# A nanobody against a Pseudoxanthomonas DUF4019 protein

The target was a DUF4019 domain-containing protein from an unclassified Pseudoxanthomonas.

Target sequence: MAAMRFIKAIERGQHGVLWDAASDAIRTSTPRDLFISSLAHRHHVLGRGLGRRWTAVRVDQPVRADRLPGTYALLEFSVSFGEGARHREMVTLRREEQGIWRLAGYGIRAA

Starting nanobody, numbered sequentially along the chain: EVQLVESGGGVVQPGGSLRLSCVASRILEEYDIMAWYRQTPGNQRDWLATILSEGKTHYADSVKGRFTVSRDNAKNTVYLQMNSLRPEDTALYYCRDMDVQYWGQGTLVTVSS

Predicted structure:
Amino acid sequence: MAAMRFIKAIERGQHGVLWDAASDAIRTSTPRDLFISSLAHRHHVLGRGLGRRWTAVRVDQPVRADRLPGTYALLEFSVSFGEGARHREMVTLRREEQGIWRLAGYGIRAA
Amino acid sequence: EVQLVESGGGVVQPGGSLRLSCVASRILEEYDIMAWYRQTPGNQRDWLATILSEGKTHYADSVKGRFTVSRDNAKNTVYLQMNSLRPEDTALYYCRDMDVQYWGQGTLVTVSS
């Protein structure tokens, strides 16, 4: 499951590897150093996720001026950080040529 | 769904100042990452500033020292203080929620004598 590989790489601090494997949807809109700093900041604030459960998937082909064309998958997980507050963890993937899914977004929201 | 509403744009003389506001439709948490971009006609949107948390900010070289990004999570608002404005700062300014790739509708800043 590509989404879990990206989540685990985030938790292991492998942010440069994530950048190298990310979709152009990220790489064209965010400086590399900012991408790395942003992931590191979020991990520092939230800590390690526990009890992660996959709760939703949506696949669509959005037509928006602020996104590259393509097929996008949004995967949502329920996860706890620290003492048990549940959050919604969202991984967005974009389908590249040859059917490979690359990281196109990562977000955390209070449940 | 997140909605972002920018305001505070207007017409100002070179050397002047403006403060832009971006109000989010949700509570902003300490882990939320917000940014400002701007766009001139015929060009892509340029990144200007990002705020990771209070005191953890990043700026493009073109605005460093003149622009300051800040946030007030109690008001679900991000600000861009723009000082020493120049004609080349004329643009449509956008707020962005970096987690879900949402943009506001923009607020226009015109710097002219």

Nobody measured binding here, and every structure and outcome we will discuss was a computed prediction.

## The loops facing target Arg42 and Arg109

We began with E30S+Y31L+D99N, which was predicted to compromise affinity severely. In the starting design, our first reference, the binder's CDR1 had set Glu30 against target Val45, while Tyr31 hydrogen-bonded to target His87 and the Ala110 backbone. In CDR3, Asp99 had formed a salt bridge with target Arg42. The variant gave up that charge and the tyrosine hydroxyl together and could not be placed reliably, so no single replacement could be blamed.

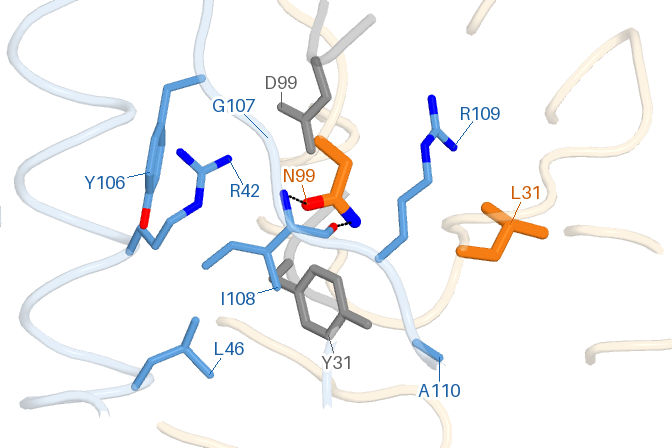
D99N and Y31L near target Arg42, Leu46 and Ile108, with old side chains in gray, new ones in orange and target residues in blue. In every panel, a dashed line is a polar contact in that particular model; the discussion ignores those that don't recur across predictions.

With H58M+D97W+V100L, affinity looked likely to increase, and this variant became the reference. In CDR2, His58 had touched target Leu34, and the flexible, nonpolar methionine reached Asp33 and Ser37 as well. In CDR3, Trp97 gave up the aspartate's salt bridge to target Arg109, and neither it nor Leu100 found a lasting partner. Broader packing at 58 was a plausible explanation, though never tested alone.

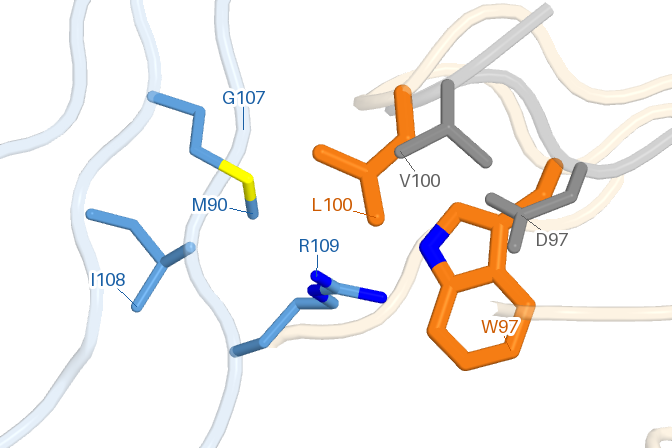
V100L and D97W beside target Met90, Gly107 and Arg109.

In the Q101L variant, the modelled interaction was preserved. This CDR3 glutamine had only grazed target Arg67, and leucine merely brushed Arg67, Ala104 and Gly105. There was apparently little to lose or gain, and we kept Gln101.

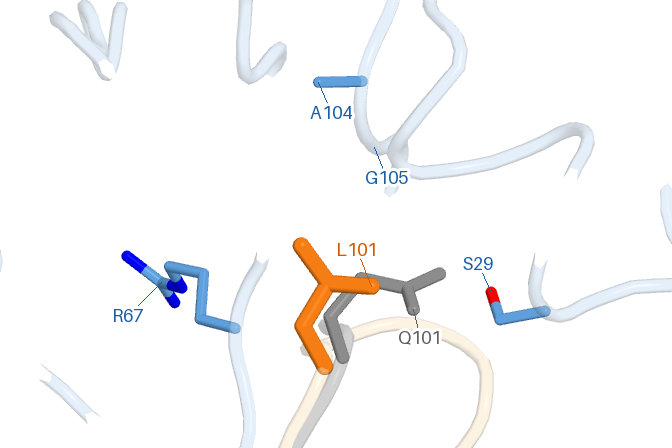
Q101L near target Arg67, Ala104 and Gly105.

Next came Y31F+D99E+L100G, expected to weaken the complex greatly, with no trustworthy pose to inspect. Phenylalanine lacked the hydroxyl of binder Tyr31, glutamate moved the charge that had met target Arg42 one carbon farther out, and glycine may have loosened CDR3. Conservative as the first two looked, we could not separate their effects.

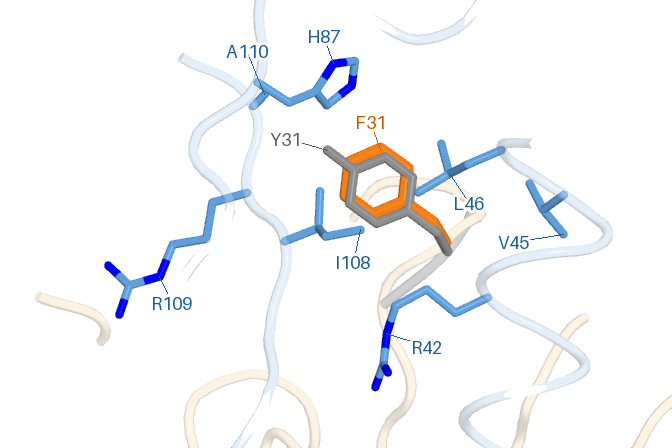
Y31F among target Val45, Leu46, His87 and Ile108.

The single Y31T replacement was predicted to boost affinity greatly, and it joined the reference. The binder's tyrosine had lain against target Val45, Leu46, His87 and Ile108. Threonine instead hydrogen-bonded to the backbone of target Ile108, and through its own backbone to Arg42.

The whole pose shifted too. Binder Ile27 gained a backbone hydrogen bond to target Arg109 and binder Glu29 a salt bridge with it, while binder Glu30 left Val45 and Ile33 left Ser38 and His41. We inferred that a small polar residue let CDR1 settle along the target's last strand, so a ring with many contacts had not been the best fit.

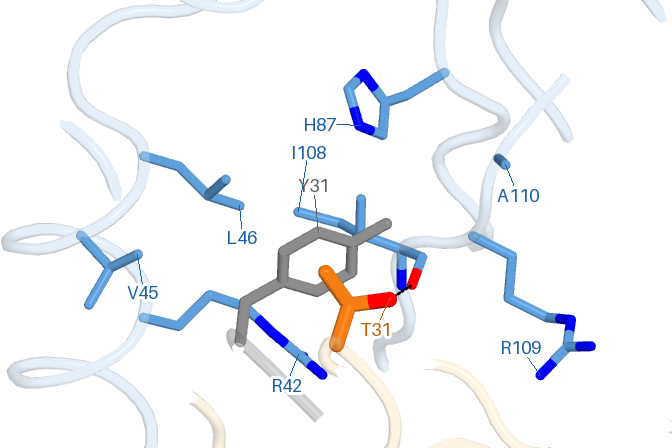
Y31T with target Arg42, His87, Ile108 and Arg109.

## The target's helices and the strands beside them

With R96H, predicted affinity stayed about where it was. Arg96 in CDR3 had hydrogen-bonded to target Ser29 and Thr30, which the shorter histidine hardly reached. New packing elsewhere, including binder Tyr37 on target Ser29 and binder Ile33 on Ser38, may have compensated. The reference kept its arginine.

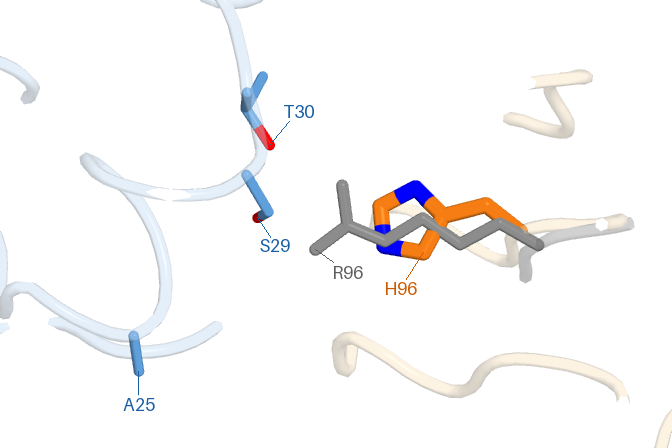
R96H beside target Ala25, Ser29 and Thr30.

In the D32Y variant, the computed interaction was much weaker, and the binder had no dependable placement. Asp32 in CDR1 had formed a salt bridge with target Arg109. Tyrosine removed the charge and added bulk, suggesting that a compact acid suited this spot.

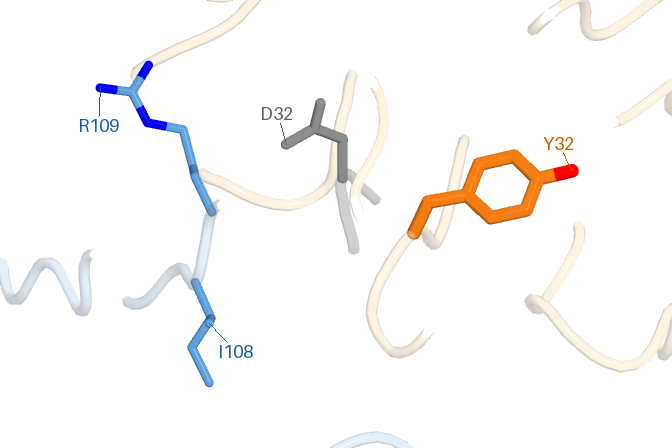
D32Y next to target Ile108 and Arg109.

M58Y was expected to weaken the complex sharply and likewise left the pose uncertain. The binder's methionine had rested on Leu34 and Ser37 of a target helix. Histidine had been accommodated earlier, so rings were not excluded, but tyrosine was perhaps too long and rigid for that surface.

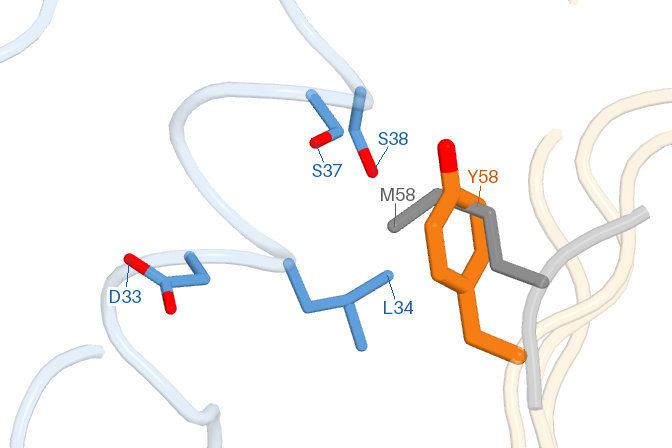
M58Y facing target Asp33, Leu34, Ser37 and Ser38.

The L100Y replacement was predicted to leave affinity intact. Since the pose shift, binder Leu100 had leaned on target Met90. Tyrosine kept that contact, added Gly107 and bonded through its backbone to target Arg67, but binder Arg96 and Trp103 lost hydrogen bonds to the target's backbone. The gains and losses seemed to cancel, and leucine stayed.

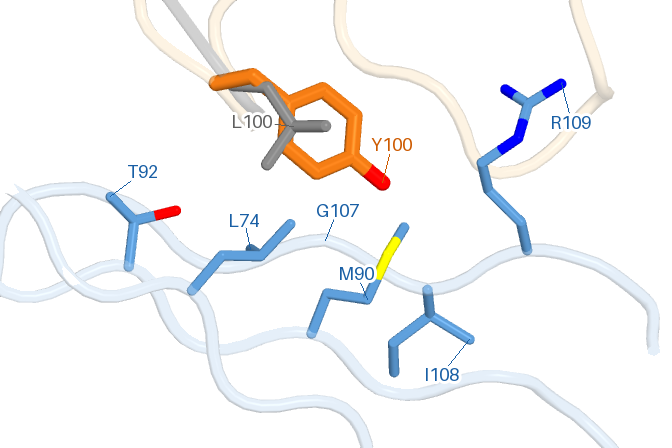
L100Y near target Met90, Thr92 and Gly107.

With I33L+T50V+Y102L, affinity was predicted to decrease, so we left it aside. In CDR1, Leu33 retained target Arg42 and added Ser38, and in CDR2, Val50 met Leu34 just as threonine had. In CDR3, however, Leu102 scarcely reached target Arg64, where the broad tyrosine ring had rested. Binder Asp99 also lost its backbone hydrogen bond to target Tyr106, and Leu100 came off Met90. That pointed to a disturbed CDR3, without identifying the replacement responsible.

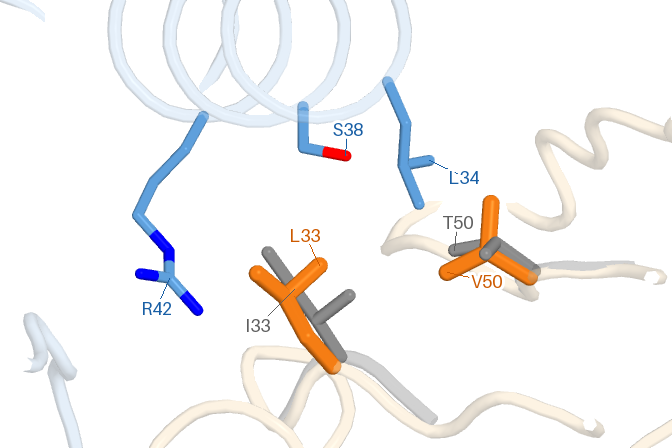
I33L and T50V with target Leu34, Ser38 and Arg42.

In the Q101W variant, the modelled interaction was greatly weakened. Locally all looked well, since the binder's tryptophan kept glutamine's hydrogen bond to the target Ala104 backbone and added packing on Ala104 and Gly105. Yet binder Asp99 lost its backbone pairing with target Tyr106, Met98 lost target Thr30, and Glu54 lost target Val45. Leucine had been tolerated here before the pose shift, so the much larger ring may have displaced its neighbors.

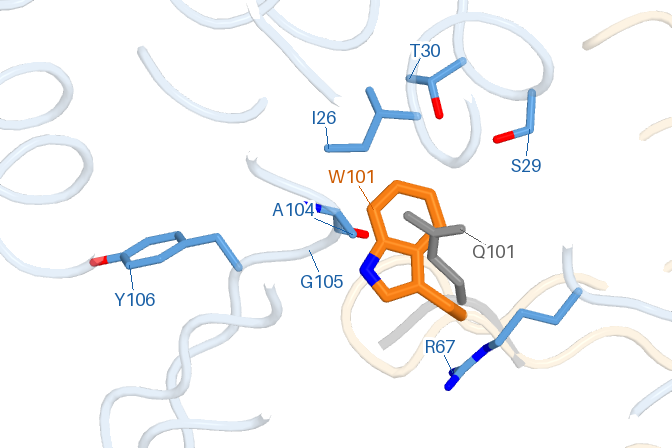
Q101W near target Ile26, Ala104, Gly105 and Tyr106.

## Around target Ser38, His41 and Arg42

T31S+L52I+L100K was expected to weaken the complex severely, and no reliable pose emerged. Serine kept the hydroxyl of binder Thr31 but lost its methyl group. Isoleucine changed the branching of CDR2's Leu52, which had lain on target Ser38 and His41, and lysine put a charge where Leu100 had met target Met90. Any of these could have mattered.

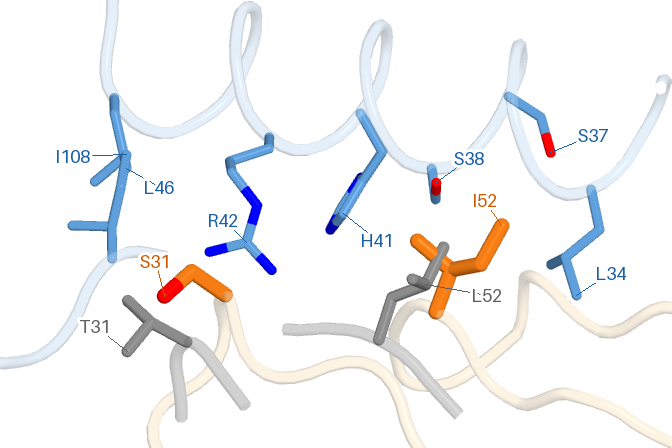
L52I and T31S with target Ser38, His41, Arg42 and Ile108.

On its own, L52T was predicted to compromise affinity severely, again with an unresolved pose. Threonine is shorter and more polar than leucine and probably could not cover target Ser38 and His41. Like isoleucine, it branches next to the backbone, so shape may also have counted at this binder position.

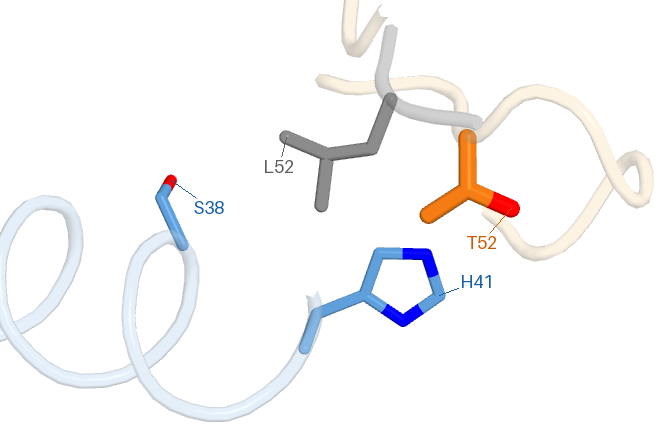
L52T opposite target Ser38 and His41.

With D32Q+I33E+E54W, predicted affinity fell steeply and the placement was doubtful. The binder lost the Asp32 charge facing target Arg109, traded Ile33's packing on Arg42 for an acid, and put a large ring where CDR2's Glu54 had touched Val45. The result echoed D32Y without isolating position 32. Adding an acid near another arginine had not rescued the combination.

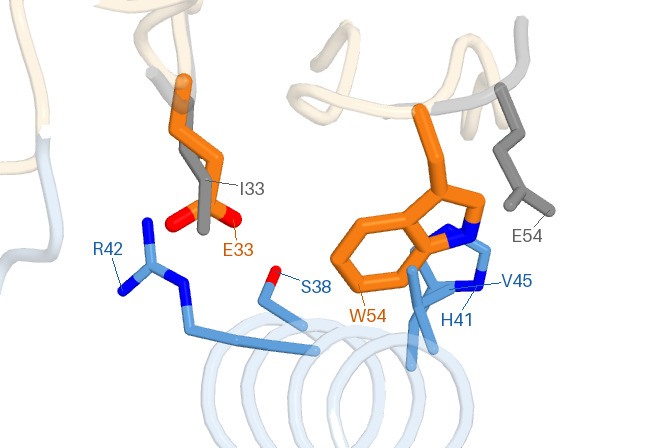
E54W and I33E, laid onto the earlier design's pose, with target Ser38, His41, Arg42 and Val45.

In the T50N+R96K+D99E variant, the computed interaction was far weaker, with no convincing arrangement of the chains. Binder Thr50 had contacted target Leu34, Arg96 had bonded to Ser29 and Thr30, and Asp99 had paired with Arg42. Both charges were retained, so geometry or the more polar asparagine may have been at fault. D99E had now appeared in two poor variants, though never alone.

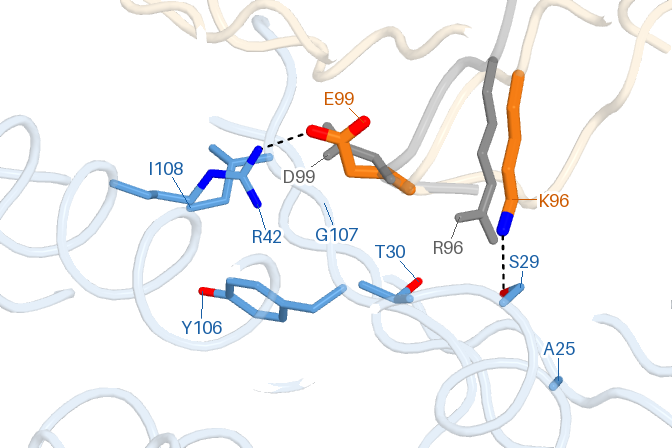
D99E and R96K with target Ser29, Thr30, Arg42 and Tyr106.

## From target Arg109 across to Val45

R26Y was expected to strengthen the complex, and we carried it into the reference. Arg26 in CDR1 had held its positive charge close to that of target Arg109. Tyrosine made only glancing contact there, so the benefit probably came from relieving repulsion.

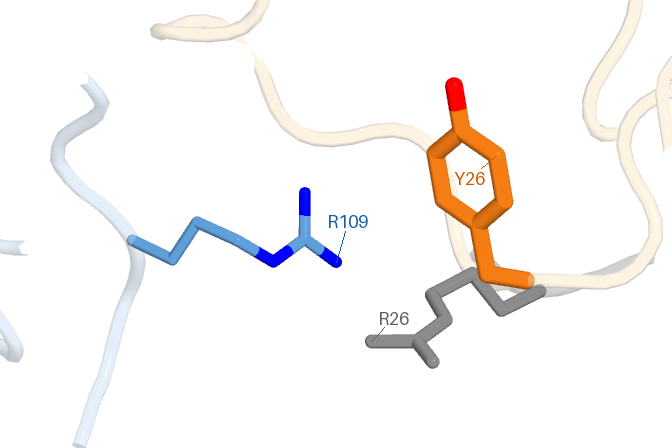
R26Y beside target Arg109.

The D99L replacement was predicted to cost a great deal of affinity. The binder's leucine kept the backbone hydrogen bond to target Tyr106 and found nonpolar partners in Phe35 and Leu39. However, the salt bridge to target Arg42 vanished, as did binder Ile33's packing on that arginine. Here position 99 was tested alone, and hydrophobic contact apparently could not substitute for the charge pair.

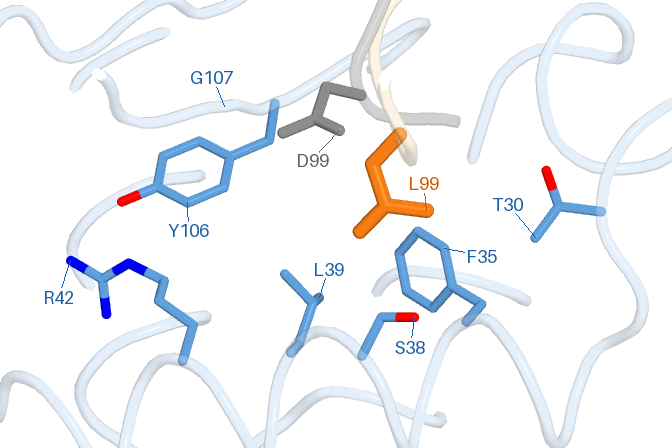
D99L among target Phe35, Leu39, Arg42 and Tyr106.

With E54F, affinity was predicted to hold steady. The binder's phenylalanine extended glutamate's contact with target Val45 to Leu46, a reasonable match for a nonpolar ring. Neighboring Ser53 gained packing on target Arg42 but lost a hydrogen bond to His41, perhaps offsetting the gain. We retained Glu54.

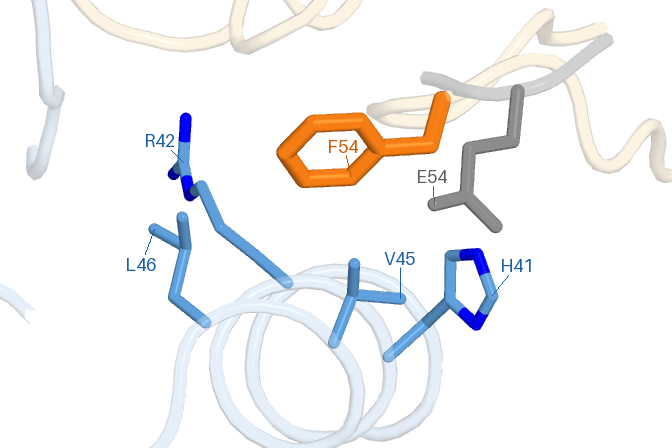
E54F near target His41, Val45 and Leu46.

## The interface as a whole

The best design carried R26Y+Y31T+H58M+D97W+V100L. It was predicted to bind far better than the start, and its interface was modelled with confidence.

Final sequence: EVQLVESGGGVVQPGGSLRLSCVASYILEETDIMAWYRQTPGNQRDWLATILSEGKTMYADSVKGRFTVSRDNAKNTVYLQMNSLRPEDTALYYCRWMDLQYWGQGTLVTVSS

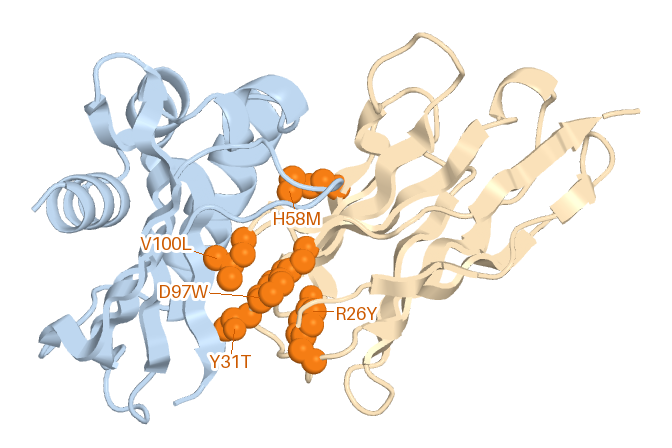
The whole final complex, with the target in pale blue, the binder in pale orange and the side chains that differ from the start as orange spheres.

So what did this target want? Above all, the predictions favored complementing its Arg42 and Arg109. That meant aspartate at binder position 99 for Arg42, with its backbone paired to target Tyr106. Around Arg109 it meant the binder's acidic Asp32 and Glu29, and a neutral residue at 26. Threonine at 31, the largest single gain, linked target Arg42 and Ile108. Binder Trp97 ended up against Arg109, although its own contribution was never isolated.

Along the target helix bearing Leu34, Ser37, Ser38 and His41, the predictions favored moderately sized nonpolar side chains, with leucine at binder position 52 and methionine at 58. They were more permissive at 54, 96 and 100, where phenylalanine, histidine and tyrosine, respectively, made little difference.

They disfavored replacing the aspartate at binder position 32 or 99, shortening Leu52 to threonine, and placing tyrosine at 58 or tryptophan at 101. Extra packing brought no predicted benefit when it came at the expense of the Arg42 salt bridge or CDR3's backbone pairing with the target.